Side-chain substitutions in a minibinder against a plant ADP-ribosyl cyclase

The target is an ADP-ribosyl cyclase/cyclic ADP-ribose hydrolase, or one domain of it, from a legume of the mimosoid clade.

Target sequence: MENFITGSSSSSSRPIHVYLSLKGDDETCRFIDMLWAALETDDLNTFWDDKKLEPSDSISLPRYCRKAIKQSTISIVVFSKSYASSLWCLEELSKIAERILEPRYTVIPIFYDVLPSEVQNQTNSFESPFTKHEKMFTTNLRQVQSWRSAMKQVAK

The site combines a largely hydrophobic helix face (F31, M34, L35), neighboring strands bearing I74, I76 and I108 through Y112, and the stretch from D113 to P116. A 76-residue minibinder lays its first helix across this surface and pairs its third strand with the target's backbone.

Starting binder: MSVIVKKISGKHLLLILVNDDKDLKEAIKETKKMIKELLKNPDEKSSPKVYIDKGLSDEDKKEILKELKKYIKKIN

Here is the predicted structure of the unmutated complex.
Amino acid sequence: MENFITGSSSSSSRPIHVYLSLKGDDETCRFIDMLWAALETDDLNTFWDDKKLEPSDSISLPRYCRKAIKQSTISIVVFSKSYASSLWCLEELSKIAERILEPRYTVIPIFYDVLPSEVQNQTNSFESPFTKHEKMFTTNLRQVQSWRSAMKQVAK
Amino acid sequence: MSVIVKKISGKHLLLILVNDDKDLKEAIKETKKMIKELLKNPDEKSSPKVYIDKGLSDEDKKEILKELKKYIKKIN
Repeated sequence: MENFITGSSSSSSRPIHVYLSLKGDDETCRFIDMLWAALETDDLNTFWDDKKLEPSDSISLPRYCRKAIKQSTISIVVFSKSYASSLWCLEELSKIAERILEPRYTVIPIFYDVLPSEVQNQTNSFESPFTKHEKMFTTNLRQVQSWRSAMKQVAK
Repeated sequence: MSVIVKKISGKHLLLILVNDDKDLKEAIKETKKMIKELLKNPDEKSSPKVYIDKGLSDEDKKEILKELKKYIKKIN
């Protein structure tokens, strides 16, 4: 688990330029490291966090993370084969999707070795993780459905 | 080999086919340029997308191009 805070640790109300929603794995780690380094080089205030959310009847992102999403100008979502296996990422995606129609806010989906149609319809690499979530969240299938809707909405 | 489509009618679209690390570095460079352009002009309406393809088949690549062509028709 890695927390990385660039510039935001000054406790100022500095706007977050870029919010990154991504799941690091062996396949994507080089691209992610290079993307992060490139943003740091230009002093872009970039937010990324990756914590584990434990399965429960109701899960939600911490308040600091929800505020970071609300304060960002750009959110980048890296759709990779492992993205939907992360409850943290799915909760981020849900909050990002709530803002997608706002002015002055831009969502950049990055389709990394996946097709937009696979993300929109949760097929192929996305089928197994959603099957697992539906089995795990039997008393809150609405939350799983909101994740599916966010996948479709952001990948459109 | 990499194919990059940067901007069409005020919309930002990047398609990057990655065969090696050189292509990946180019993908990062172009993504950063797009991010900086978007930050400078936040009031301009856009629907940016980035496609990075390392392991997709030729059929999957054709499907990506087909989806991109549909999107291009939709915006202009």

All structures and effects described here are computed predictions of the interface, not measurements. Each candidate carries substitutions in the binder and is compared with the parent, the best design so far.

1. In K32F + P48L + K49W + D60W, the original K32 forms a salt bridge with target D42, P48 rests on target T106 and I108, K49 hydrogen-bonds to the backbone of target K156, and D60 touches target L115. Predicted binding is essentially unchanged, so the parent stays. The binder shifts: W49 lies against target P109, F111 and K156, L48 only grazes the surface, and F32 and W60 find no stable partner. Gains and losses may cancel.

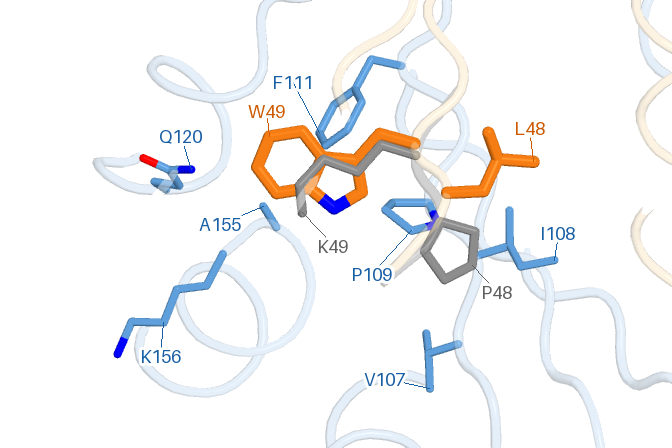
K49W and P48L near target I108, P109, F111 and K156, with old side chains in gray, new ones in orange and target residues in blue. These views use one predicted model apiece and draw its polar contacts as dashes; the text goes by what most predictions agree on, which may be fewer bonds.

2. K25H + D43E + K49P + Y51H alters binder residues that contact target M34, R104, K156 and the F111/P116 pair, respectively. The result is a predicted loss, with no reliable placement of the binder. Proline may disrupt the pairing strand, but no single substitution can be blamed.

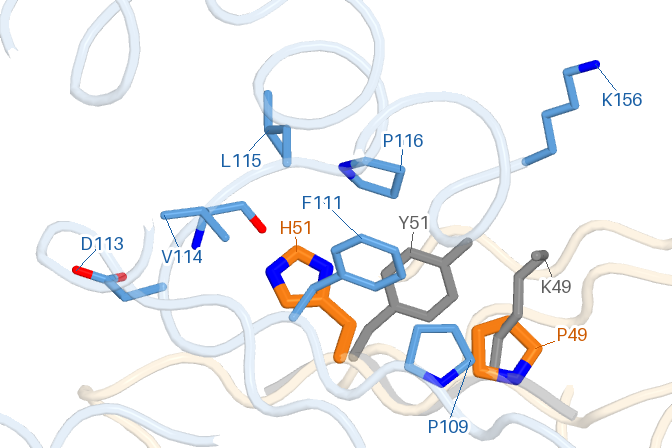
Y51H and K49P beside target P109, F111, P116 and K156.

3. V50Y replaces a strand valine that sits against target I110 and makes backbone hydrogen bonds to P109 and F111. This candidate is predicted to bind more weakly. Y50 keeps those bonds and also reaches target I108, but the binder docks differently, suggesting that the ring does not fit the original arrangement.

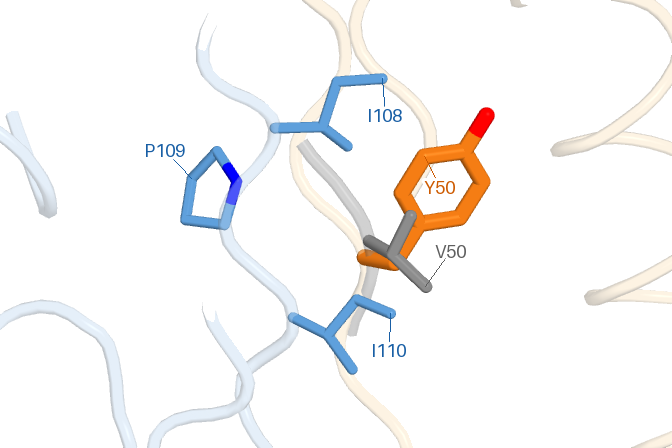
V50Y with target I108, P109 and I110.

4. L39F enlarges a first-helix leucine that touches target H17, T73 and I74. The prediction shows no real change, and the parent is kept. F39 has no lasting contact, and as the binder shifts, its D58 replaces its D21 in a salt bridge to target R30. Such new contacts may offset the lost ones.

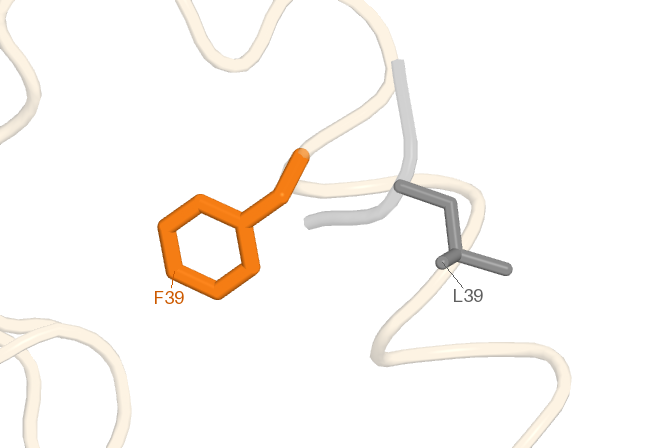
L39F, with the parent superimposed on the candidate and no target residue near enough to show.

5. I52A trims a strand residue that lies against target F31 and Y112 and pairs with the backbone of F111 and D113. A predicted loss follows. Alanine preserves the backbone bonds but gives up both aromatic contacts, and the binder moves. Strand pairing alone seems insufficient here.

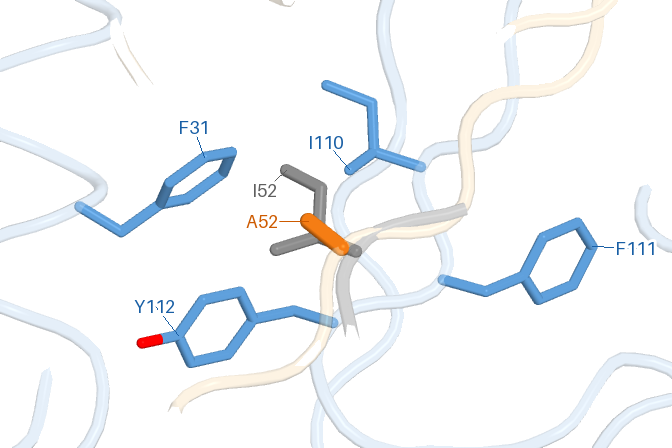
I52A among target F31, I110, F111 and Y112.

6. G55P changes a loop glycine whose backbone hydrogen-bonds to target D113. Binding is predicted to weaken, and the model cannot settle on a docking position. Proline lacks an amide hydrogen and restricts the backbone, either of which could upset this loop.

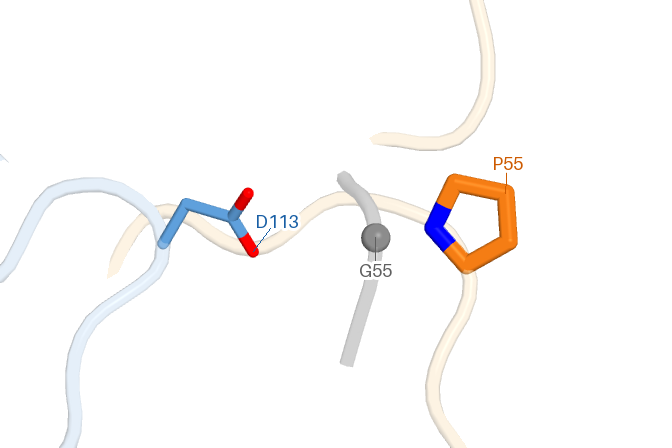
G55P next to target D113.

7. P48H replaces the proline that rests on target T106 and I108, just before the pairing strand. Here the outcome is a predicted loss. In a shifted complex, H48 touches T106 but not I108, perhaps because a polar ring is a poor partner for isoleucine.

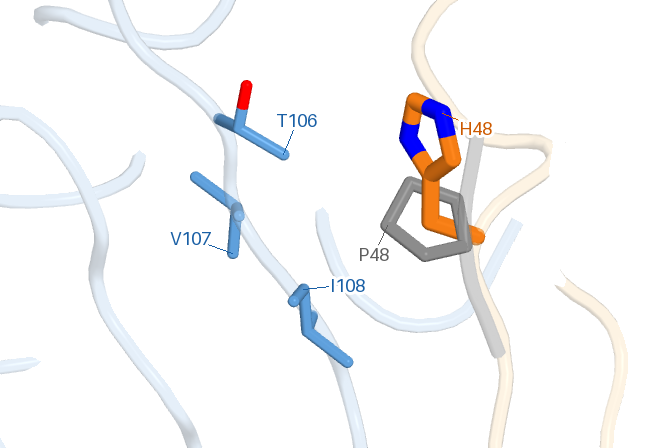
P48H beside target T106, V107 and I108.

8. P48M puts a flexible, nonpolar chain at the same contact with target T106 and I108. Predicted binding is about level with the parent, which is retained. M48 meets I108, although the binder sits differently. Nonpolar character may explain why methionine is tolerated better than histidine.

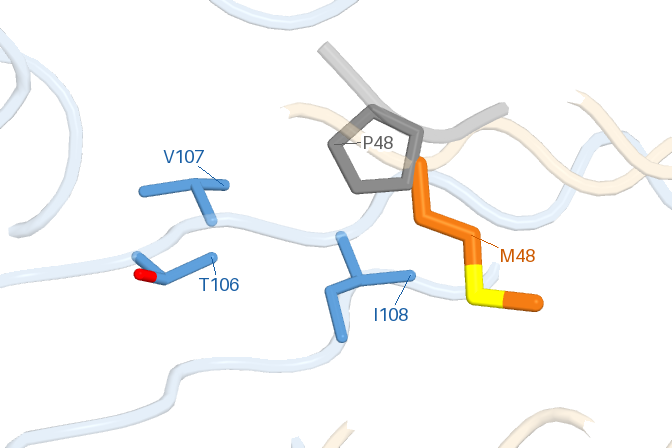
P48M beside target T106, V107 and I108.

9. L38Y changes a first-helix leucine nestled against target I74, T106 and I108. The substitution is predicted to be neutral and is not kept. Y38 makes no consistent contact, while the binder slides and its D58 pairs with target R30. As at position 39, the aromatic ring seems to be accommodated by repositioning the binder.

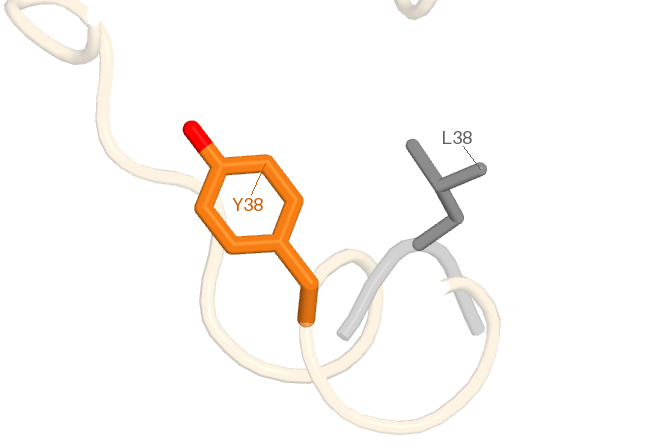
L38Y, with the parent superimposed on the candidate and no target residue near enough to show.

10. I52L exchanges the isoleucine against target F31 and Y112 for its isomer. The candidate is predicted to bind more weakly, and its placement becomes uncertain. Since alanine also fares worse, the position appears to need isoleucine's shape as well as its bulk. Branching at the beta carbon also generally suits strands.

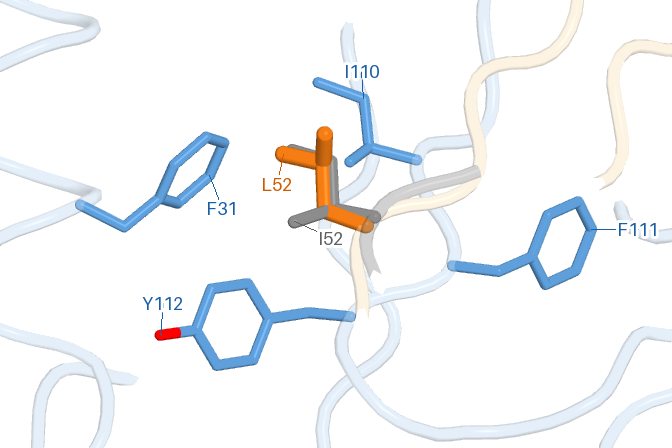
I52L among target F31, I110, F111 and Y112.

11. T31I replaces a first-helix threonine that only brushes target L35. This brings a predicted gain, and the candidate becomes the parent. I31 now presses against target F31. Exchanging a hydroxyl for more hydrocarbon probably fills out the hydrophobic contact.

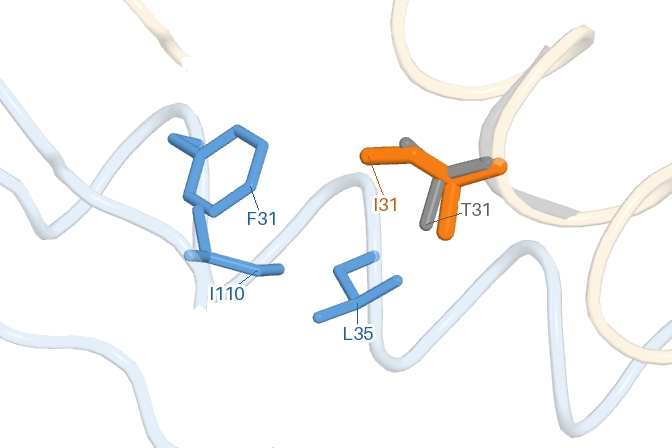
T31I facing target F31, L35 and I110.

12. In K25E + I28V + I35V + D53L, the original K25 touches target M34, I28 covers target F31, M34 and L35, I35 meets target I76, and D53 lies near the like-charged target D113. The combination is predicted to bind more tightly and is carried forward. E25 and V28 keep the same partners, V35 meets target L39, and L53 hardly reaches D113. Binder K32 and K36 lose their salt bridges to target D42, bonding instead to the backbone of target A38 and to target D43, respectively. Relief of charge repulsion at position 53 is plausible, but no substitution is isolated.

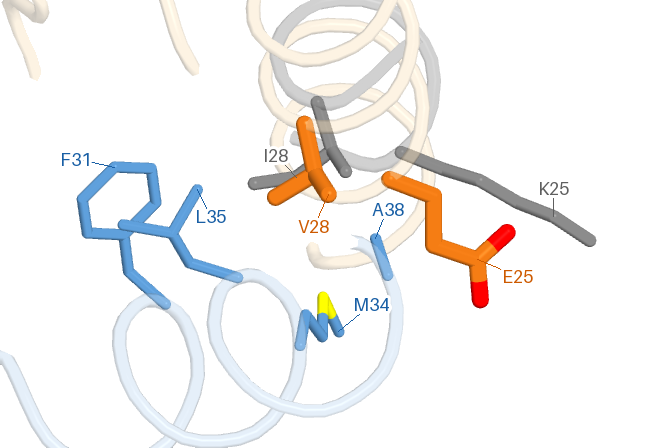
I28V and K25E against target F31, M34, L35 and A38.

13. Y71R replaces a second-helix tyrosine that lies on target P116 and hydrogen-bonds to Q120. Little changes in the predicted binding, and tyrosine stays. R71 loses both contacts and merely skims target K156, suggesting that this position contributes little.

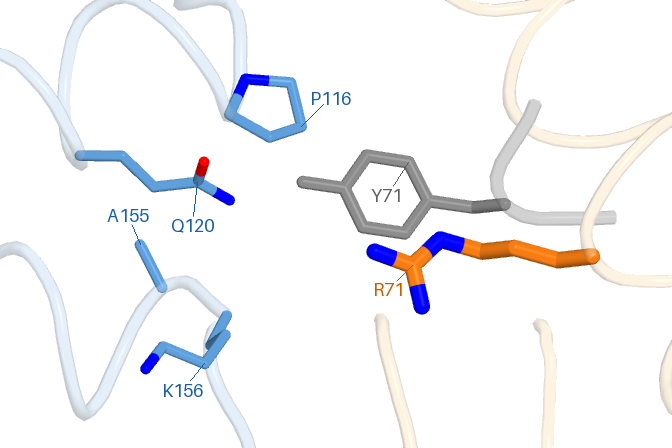
Y71R near target P116, Q120, A155 and K156.

14. G55D changes the loop glycine, which in the current parent only grazes target D113. A predicted gain makes this the new parent. D55 itself makes little contact, but binder K54 now lies against target D113, D60 against target L115, and L38 against target T106. The benefit looks indirect: aspartate, which unlike proline keeps its amide hydrogen, may steady a favorable loop shape.

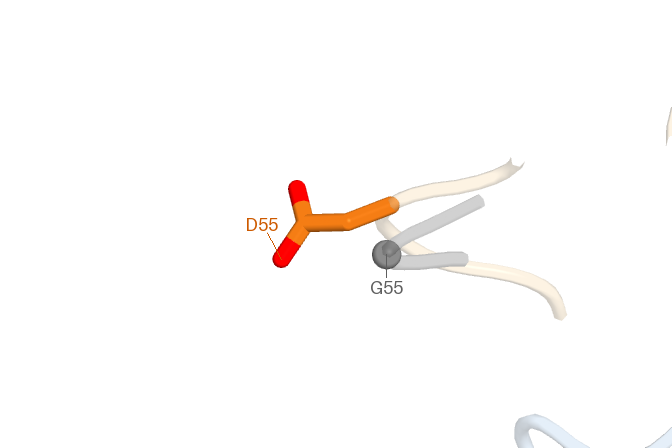
G55D, with the parent superimposed on the candidate and no target residue near enough to show.

15. I8K puts a charge on the first strand, where the isoleucine has no regular target contact. The outcome is a predicted loss. K8 does not engage the target either, yet contacts to target T106, D113 and S117 disappear elsewhere. No local contact explains this, though the binder's own fold may be disturbed.

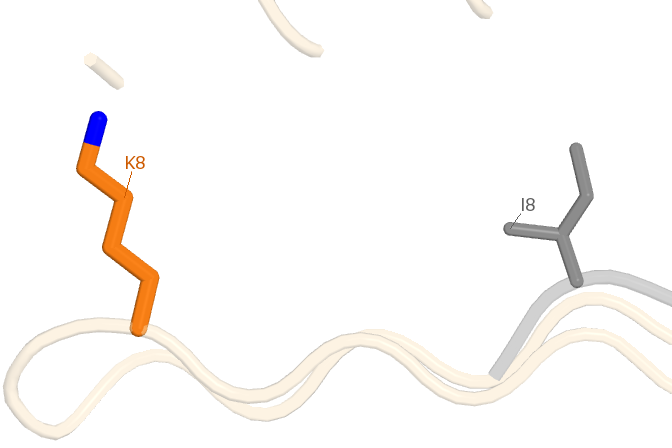
I8K, with the parent superimposed on the candidate and no target residue near enough to show.

16. K54S shortens a loop lysine that lies along target Y112 and D113 and bonds to D113 through its backbone. This candidate is predicted to bind more weakly. S54 keeps the Y112 contact and backbone bond and adds a hydrogen bond to D113, but binder D60 leaves target L115 and binder E63 loses its bonds to target S117. Lysine's length and charge may help seat this whole region.

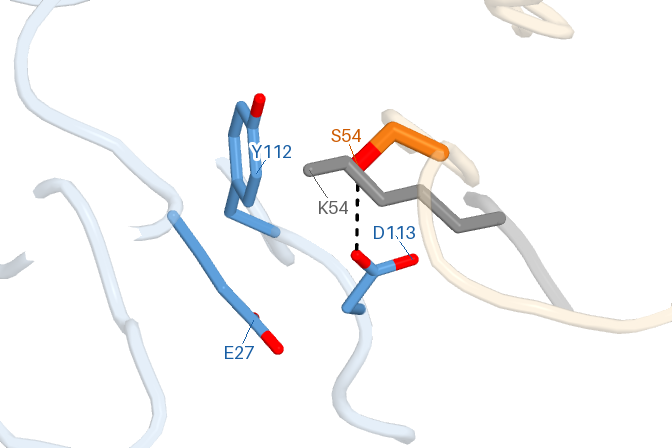
K54S near target E27, Y112 and D113.

The best design is candidate 14, carrying K25E + I28V + T31I + I35V + D53L + G55D. It is predicted to bind far more tightly than the starting design, with a confidently modelled interface.

Final binder: MSVIVKKISGKHLLLILVNDDKDLEEAVKEIKKMVKELLKNPDEKSSPKVYILKDLSDEDKKEILKELKKYIKKIN

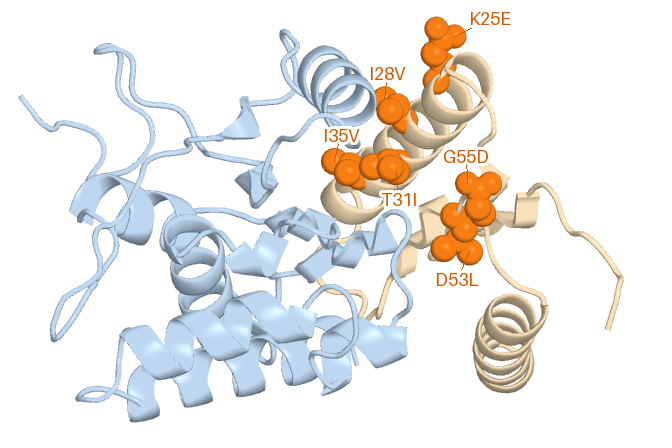
The final complex, with the target in pale blue, the binder in pale orange and substituted side chains as orange spheres.

Against this target, the predictions favor a binder strand paired with the backbone of target P109, F111 and D113, with compact valine at binder position 50 and isoleucine at 52. Target F31, M34 and L35 are best met by aliphatic side chains, here binder L24, V28 and I31. Binder L38, L39 and P48 cover the patch around target I74 and I108, where bulkier replacements offer no predicted advantage. Near the acidic target D113, the favored design has an uncharged residue at 53, although that substitution is never tested alone, followed by lysine at 54 and aspartate at 55. The predictions argue against tyrosine at binder position 50, alanine or leucine at 52, histidine at 48, serine at 54, proline at 55, and lysine at 8, even though that last position lies outside the interface.